# Design review: a nanobody against a DUF6514 family protein

Target, a DUF6514 family protein from Eubacteriales (possibly one domain of it): MQYLYRPNECQMTFQEAGARQVYGIDCYRRDRKDAPPVAQYRDVSIDRGEMDRLADRCNRGQLDPLQLEDVILDAIL

Starting nanobody, numbered sequentially along the chain: QVQLQESGGGLVQAGGSLRLSCAASGSINGLVTWTWYRQAPGKQREWVATMFPLGLTDYASSVEGRFTLSRDNAKNTVYLQMNSLKPEDTAVYYCNLLYRGVHYWGQGTQVTVSS

Predicted complex (target, then binder):
């Protein structure tokens, strides 16, 4: 089964400090492009480039989404 | 369930330093977002600083350059190093942890900065 990893983004509102763009990562099934992600992590970083590189590594390695949390944890430890 | 305990508050002279700690108990991993807030008497609670899971940080403009976040994932603990403290930094400081979509709050620690 093949998967596609893509960065996600949203605005977080910090009370009186205003909004910030934050980034995470989604995993989709390639054979179900219209379905919701099978794994999703939001609010991982304020650096889009970090999430782009992570998604790229996951795609090149054909990562199983059951391992996604461990991969993210390895990246932040 | 996750519980948070803040510590390290106290009384300090203006220009001094304090280090706050927030330790999480319970079963968590390092994929968490840590946030500090503060509330002075008669004021609304304000955001101070956030550490994201990949270790990037963001600070309120009023504290940037003076306050520094760090963490020890082995101890499930975040730290707030507060340098060059001013009387306007006087507040109760609250720790927030975001883990798997749930926000957890501590009870706060008092910081008092005297001139």
């Amino acid at each position: 089964m093949q998967y596609l990893y893509r960065p996600n983004e949203c605005q977080m509102t910090f009370q009186e400090a205003g909004a910030r763009q934050v980034y995470g990562i989604d995993c989709y099934r390639r054979d179900r492009k219209d379905a919701p992600p099978v794994a999703q992590y939001r609010d991982v970083s304020i650096d889009r480039g970090e999430m782009d590189r992570l998604a790229d590594r996951c795609n090149r390695g054909q990562l199983d989404p059951l391992q996604l949390e461990d991969v993210i944890l390895d990246a932040i430890l | 369930q996750v519980q948070l305990q803040e510590s390290g508050g106290g009384l300090v002279q203006a220009g001094g330093s304090l280090r706050l700690s927030c330790a999480a108990s319970g079963s968590i991993n390092g994929l968490v977002t840590w946030t500090w807030y503060r509330q002075a008497p008669g004021k609304q609670r304000e955001w101070v600083a956030t550490m994201f899971p990949l270790g990037l940080t963001d600070y309120a403009s009023s504290v940037e350059g003076r306050f520094t976040l760090s963490r020890d994932n082995a101890k499930n603990t975040v730290y707030l190093q507060m340098n060059s403290l001013k009387p306007e930094d006087t507040a109760v400081y609250y720790c927030n942890l975001l883990y798997r979509g749930v926000h957890y709050w501590g009870q706060g620690t008092q910081v008092t900065v005297s001139s």

All structures and binding outcomes here are predictions based on scoring modeled interfaces, not measurements.

## 1. T33D and T57Y

Making T33D in CDR1 and T57Y in CDR2 ranks worse than the starting design. The original threonines only graze target D43 and I46, respectively, and the variant cannot be placed reliably. An aspartate near target D43 could cause repulsion, but the tyrosine may also contribute.

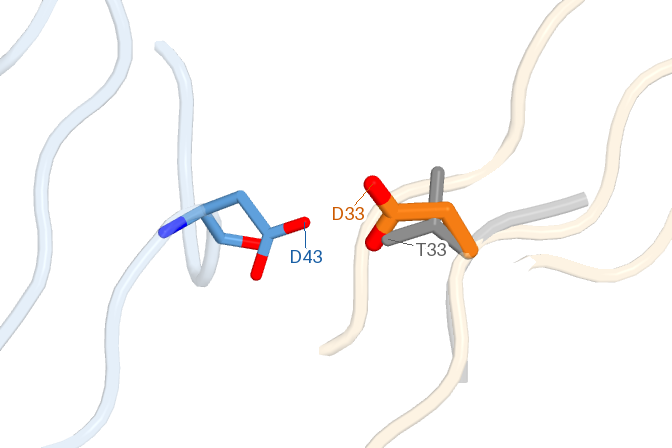
T33D near target D43, with the old side chain gray, the new one orange and target residues blue. Each close-up shows one of several predicted models, with close polar atoms joined by dashes; a bond that most other predictions lack is treated as absent in the text.

## 2. F52P

F52P in CDR2 is predicted to impair binding. The phenylalanine rests against target F14, V22, S45 and I46, whereas the proline variant yields no dependable model. Proline probably covers too little of this largely nonpolar patch and may distort the loop.

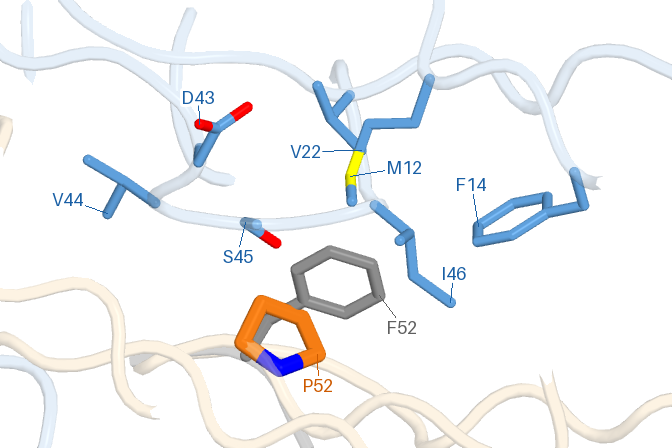
F52P with target F14, V22, S45 and I46.

## 3. L56M and R100Y

L56M in CDR2 with R100Y in CDR3 is inferior by the score. Binder L56 lies against target I46, D47 and E50, and R100 forms a salt bridge with target E69. Tyrosine cannot keep that charge pairing, but with the variant's placement uncertain, neither edit can be singled out.

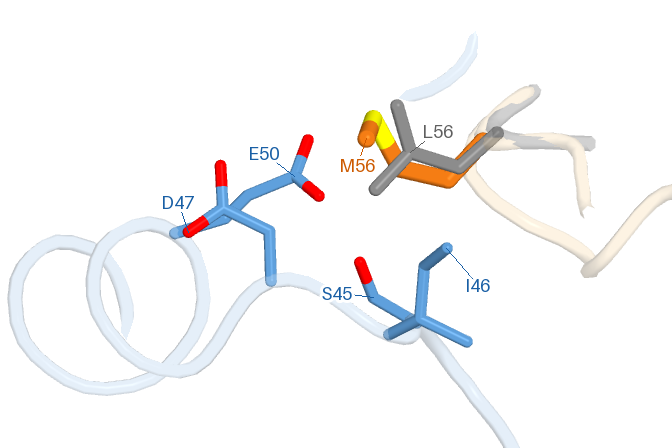
L56M with target S45, I46, D47 and E50.

## 4. G30F, L31W and P53R

Combining G30F and L31W in CDR1 with P53R in CDR2 is expected to reduce affinity. Originally, G30 skims target L73 and I76, L31 meets Y41, E69 and I72, and P53 touches V44. All the replacements are bulkier, so crowding is plausible, though no trustworthy complex emerges to confirm it.

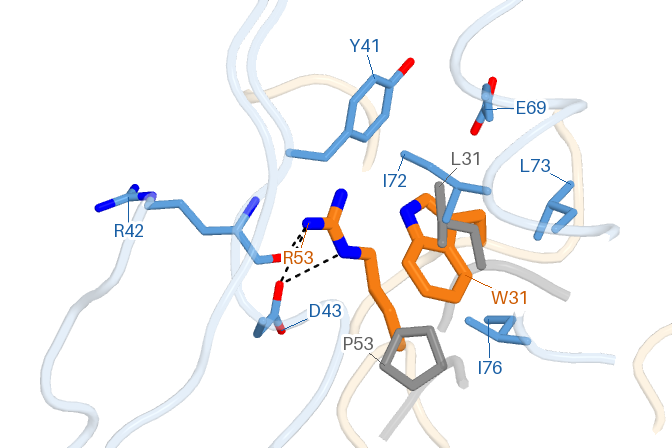
L31W and P53R with target Y41, D43, E69 and I72.

## 5. L31I

L31I alone ranks worse. The leucine sits against target Y41, E69 and I72, and the isoleucine variant has no well-defined binding position. The contacts do not explain why so conservative an edit fares badly here.

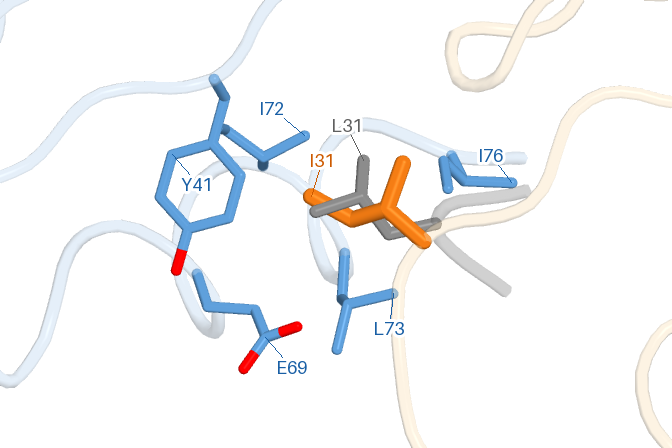
L31I with target Y41, E69, I72 and L73.

## 6. G30L, R100N and V102K

G30L, together with R100N and V102K in CDR3, leaves the ranking about level. Binder L30 settles against target I76 and L77, where glycine offered little. However, N100 gives up the salt bridge to target E69, and binder L54 loses target M51. Position 102 makes no lasting contact either way. Gains and losses may cancel, and the starting design remains the running best.

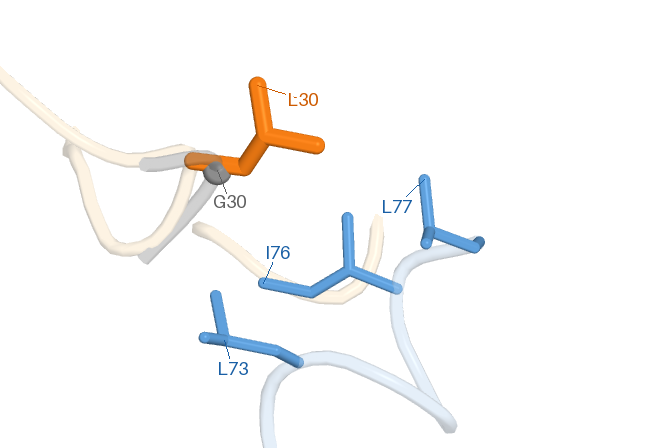
G30L with target L73, I76 and L77.

## 7. N29Y and L54K

N29Y in CDR1 plus L54K in CDR2 is predicted to destabilize the complex. N29 hydrogen-bonds to target E69 and touches L73. Binder L54 makes a backbone hydrogen bond with target V44 and nestles among V44, S45, E50, M51, A75 and I76. The variant's geometry is unresolved; burying lysine's charge could be costly, as could replacing the asparagine.

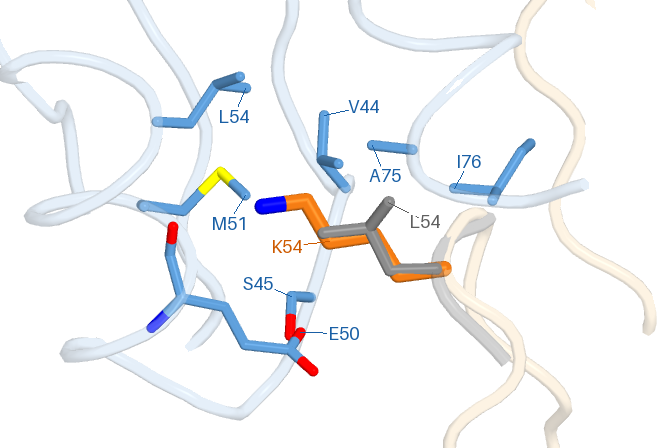
L54K, overlaid on the earlier design's pose, with target V44, E50, M51, A75 and I76.

## 8. L31K, T50V and F52P

The variant carrying L31K, T50V and F52P ranks worse. The edits replace binder L31 against target Y41 and I72, and CDR2 residues T50 and F52 against target F14. No convincing arrangement results. F52P is already unfavorable alone, so this says little about the other edits.

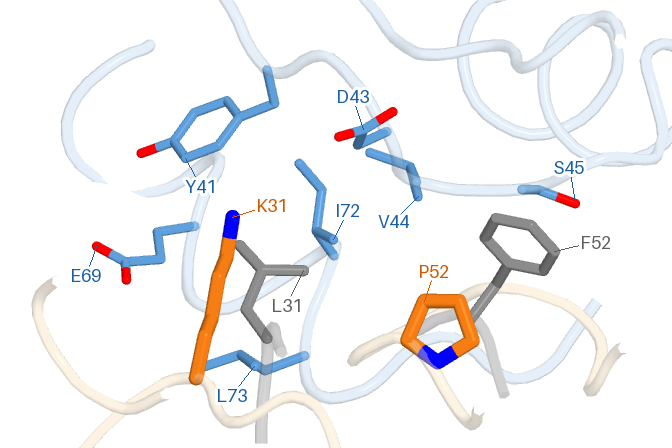
F52P and L31K with target Y41, V44, S45, E69 and I72.

## 9. T33V and L56T

T33V with L56T is superior by the score and becomes the running best. V33 only brushes target M12 and D43. T56 gives up leucine's contacts with target D47 and E50, but stays against I46 and hydrogen-bonds to its backbone. Binder L54 loses target M51. A small polar residue plausibly suits this backbone edge, though the valine's share is unknown.

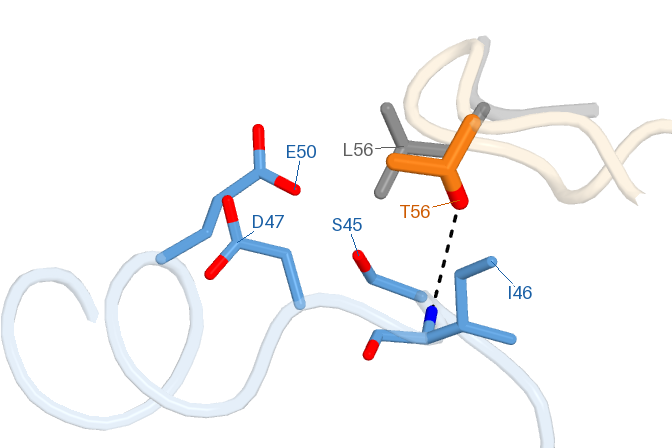
L56T with target S45, I46, D47 and E50.

## 10. L54V and R100K

Pairing L54V with R100K is predicted to impair binding. Valine shortens the side chain lodged among target V44, S45, E50, A75 and I76. Lysine retains arginine's charge but may pair differently with target E69. The model is too uncertain to show which matters.

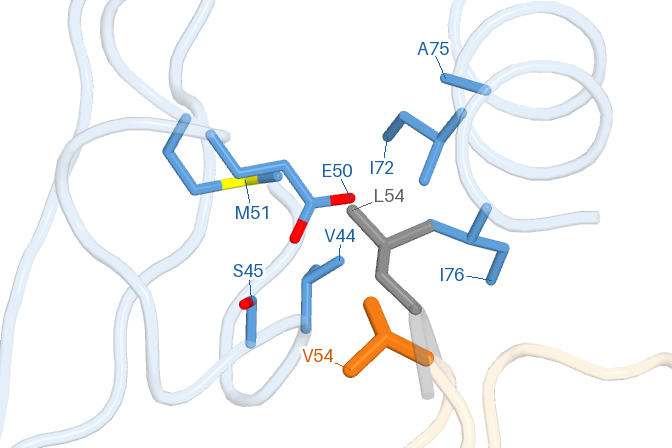
L54V with target V44, E50, A75 and I76.

## 11. G30L

G30L alone is expected to enhance affinity greatly and is carried forward. Leucine lies against target I76, which glycine hardly reached. Binder P53 also gains I76 while losing D43, and binder T50 loses target F14. Covering the nonpolar helix surface is the likely benefit. The CDR3 edits may have masked it in variant 6, although that background also lacked T33V and L56T.

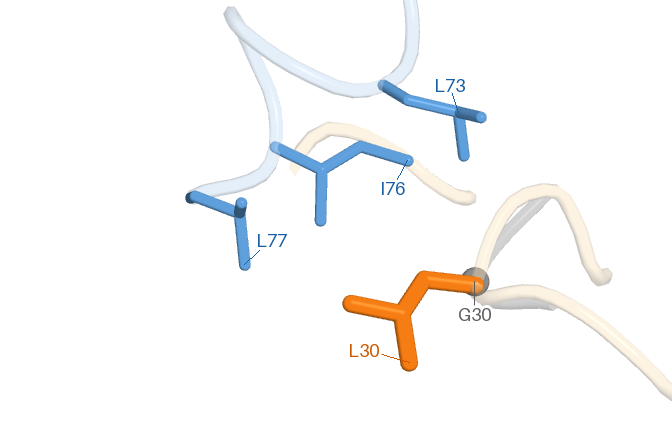
G30L with target L73, I76 and L77.

## 12. P53K and Y59N

With P53K and Y59N, both in CDR2, predicted binding is essentially unchanged, and neither is kept. K53 leaves target I76, hydrogen-bonds to the backbone of R42, and pairs its own backbone with D43 and V44. N59 forms a backbone hydrogen bond to target R20, which tyrosine scarcely touched. Binder L31 gains target E69 and L73, while F52 loses S45. The new hydrogen bonds bring no evident net benefit.

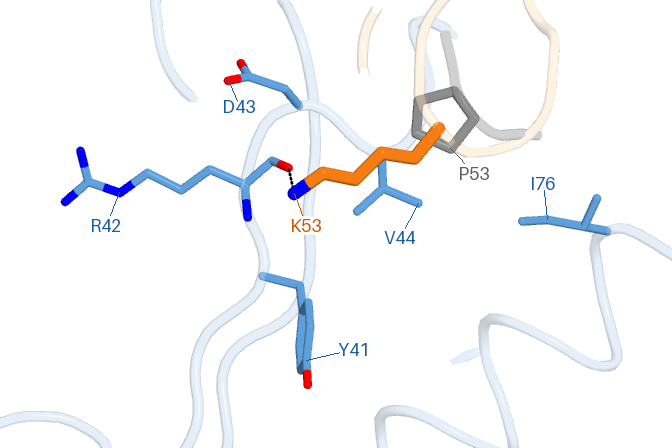
P53K with target R42, D43, V44 and I76.

## 13. P53L and D58F

P53L with D58F in CDR2 ranks far worse. L53 also trades target I76 for backbone pairing with D43 and V44, but lacks lysine's bond to R42. F58 contacts target F14, A17 and R20, sacrificing aspartate's salt bridge to R20. Among other shifts, binder F52 loses target M12 and S45. Losing a polar partner for R20 may hurt, though neither edit is isolated.

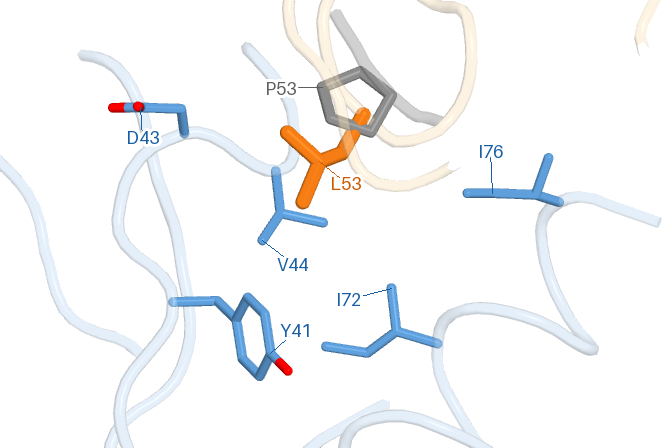
P53L with target D43, V44 and I76.

## 14. L31M and D58F

L31M alongside D58F is predicted to destabilize the complex. M31 retains target Y41 and I72 and adds E69. F58 lies against target F14, R20 and I46, again without the salt bridge, and binder T56 loses its hydrogen bond to I46. Both F58 variants fall behind, suggesting that aromatic packing is a poor substitute for polar contact with R20.

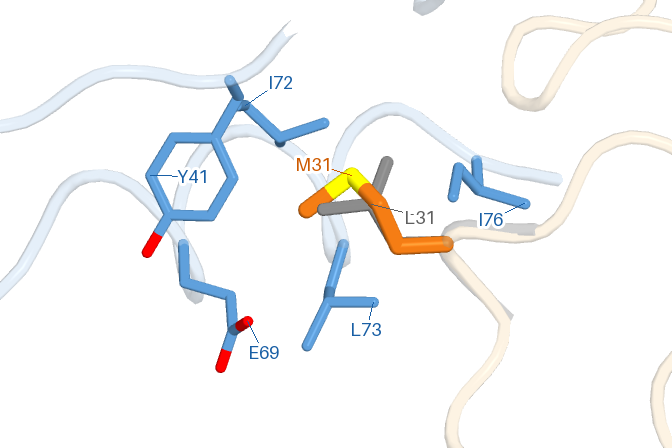
L31M with target Y41, E69 and I72.

## 15. F52L and P53R

Together, F52L and P53R are inferior by the score. L52 keeps phenylalanine's contacts with target M12, V22, S45 and I46 and adds D43 and V44. R53 bonds to the target backbone at R42, D43 and V44, as lysine did. However, binder T56 loses its hydrogen bond to target I46, W47 loses A17, and L54 loses S45. These losses may outweigh the additions.

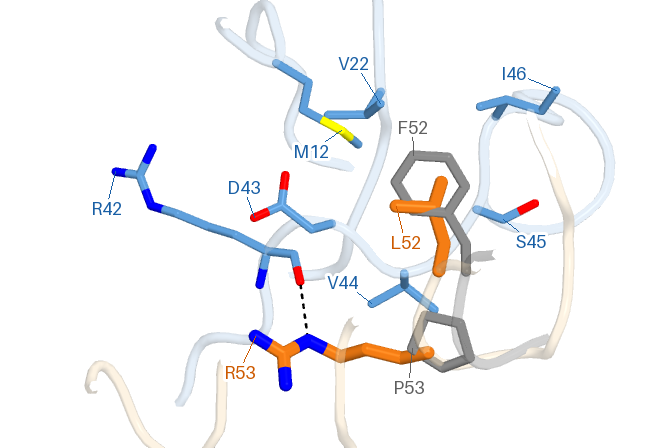
F52L and P53R with target M12, V22, R42, D43, V44 and I46.

## 16. L31I and P53K

L31I combined with P53K is predicted to improve binding, and both enter the running best. I31 keeps target Y41 and I72 and adds E69 and L73. K53 again exchanges target I76 for hydrogen bonds along the backbone of R42, D43 and V44; unlike proline, lysine has a backbone NH to donate. Binder F52 and L54 lose target S45. Since L31I was unfavorable in variant 5 and P53K with Y59N was neutral, the benefit appears to depend on the surrounding sequence.

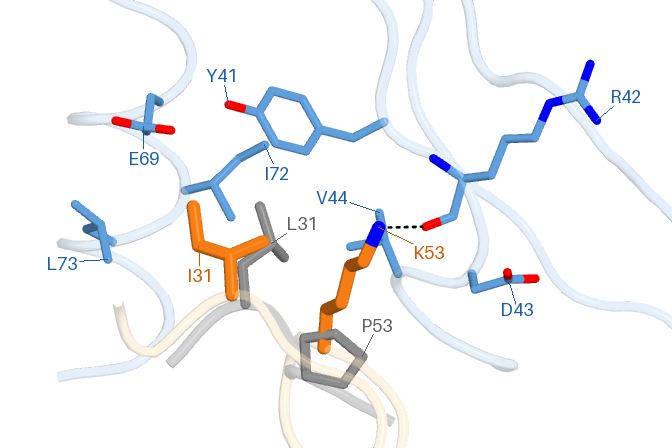
L31I and P53K with target Y41, R42, D43, V44, E69, I72 and L73.

## 17. L54V

L54V by itself is expected to reduce affinity sharply. Valine keeps the backbone hydrogen bond and packing with target V44 but no longer reaches E50 or A75. Binder T56 also loses its hold on target I46, and N29 loses L73. Leucine's length probably anchors CDR2, consistent with variant 10.

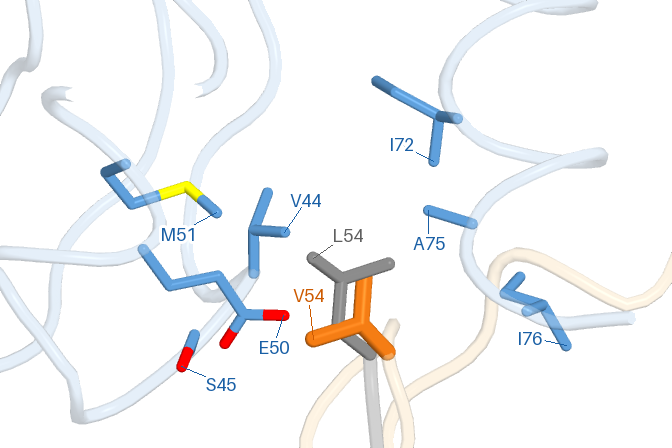
L54V with target V44, E50, A75 and I76.

## 18. T56S, D58S and Y59N

The CDR2 edits T56S, D58S and Y59N rank better together and are all kept. S56 preserves threonine's packing and hydrogen bond with target I46. S58 replaces the salt bridge to target R20 with a hydrogen bond and touches M12, as binder W47 now does. N59 adds a backbone hydrogen bond to R20. That arginine apparently accepts neutral polar partners, though no single edit can be credited.

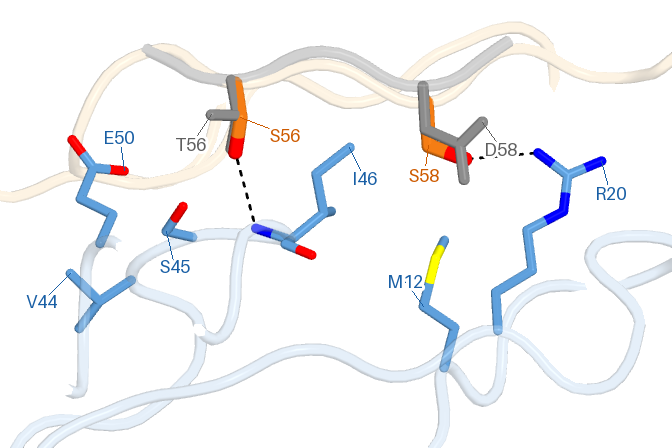
T56S and D58S with target M12, R20 and I46.

## What this target wants from a binder

Variant 18 is the overall best. It ranks far better than the start, has a confidently modeled interface, and carries G30L, L31I, T33V, P53K, L56S, D58S and Y59N.

Its sequence: QVQLQESGGGLVQAGGSLRLSCAASGSINLIVVWTWYRQAPGKQREWVATMFKLGSTSNASSVEGRFTLSRDNAKNTVYLQMNSLKPEDTAVYYCNLLYRGVHYWGQGTQVTVSS

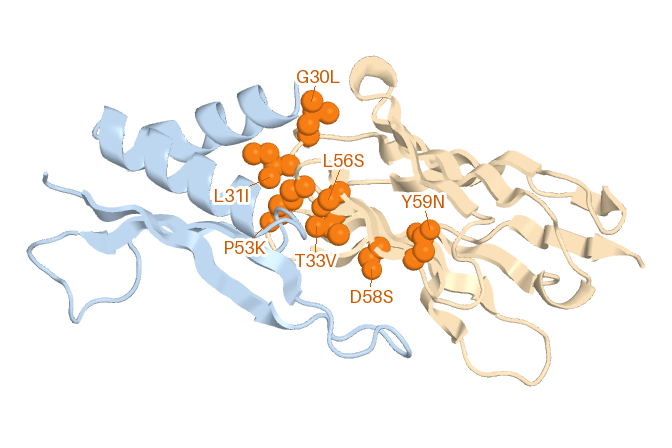
The whole final complex, with the target pale blue, the binder pale orange and side chains that differ from the start as orange spheres.

The predictions favor aliphatic side chains at binder positions 30 and 31, covering target I72, L73, I76 and L77. Leucine at 30 is the clearest single gain, while isoleucine at 31 depends on context. Nearby, binder N29 and R100 provide polar partners for target E69.

In CDR2, the models favor phenylalanine at 52 against target M12, V22 and I46, and leucine at 54 reaching from V44 to E50 and A75. Between them, K53 hydrogen-bonds along the target backbone from R42 to V44. Small hydroxyl side chains suit position 56, beside target I46, and position 58, beside R20, where aspartate also serves. Framework W47 covers target M12, F14 and A17, but is never varied.

The predictions argue most directly against proline at 52 and valine at 54. Lysine at 54, phenylalanine at 58, aspartate at 33 and aromatic residues at 29 to 31 also appear unfavorable, though each is seen only alongside other edits.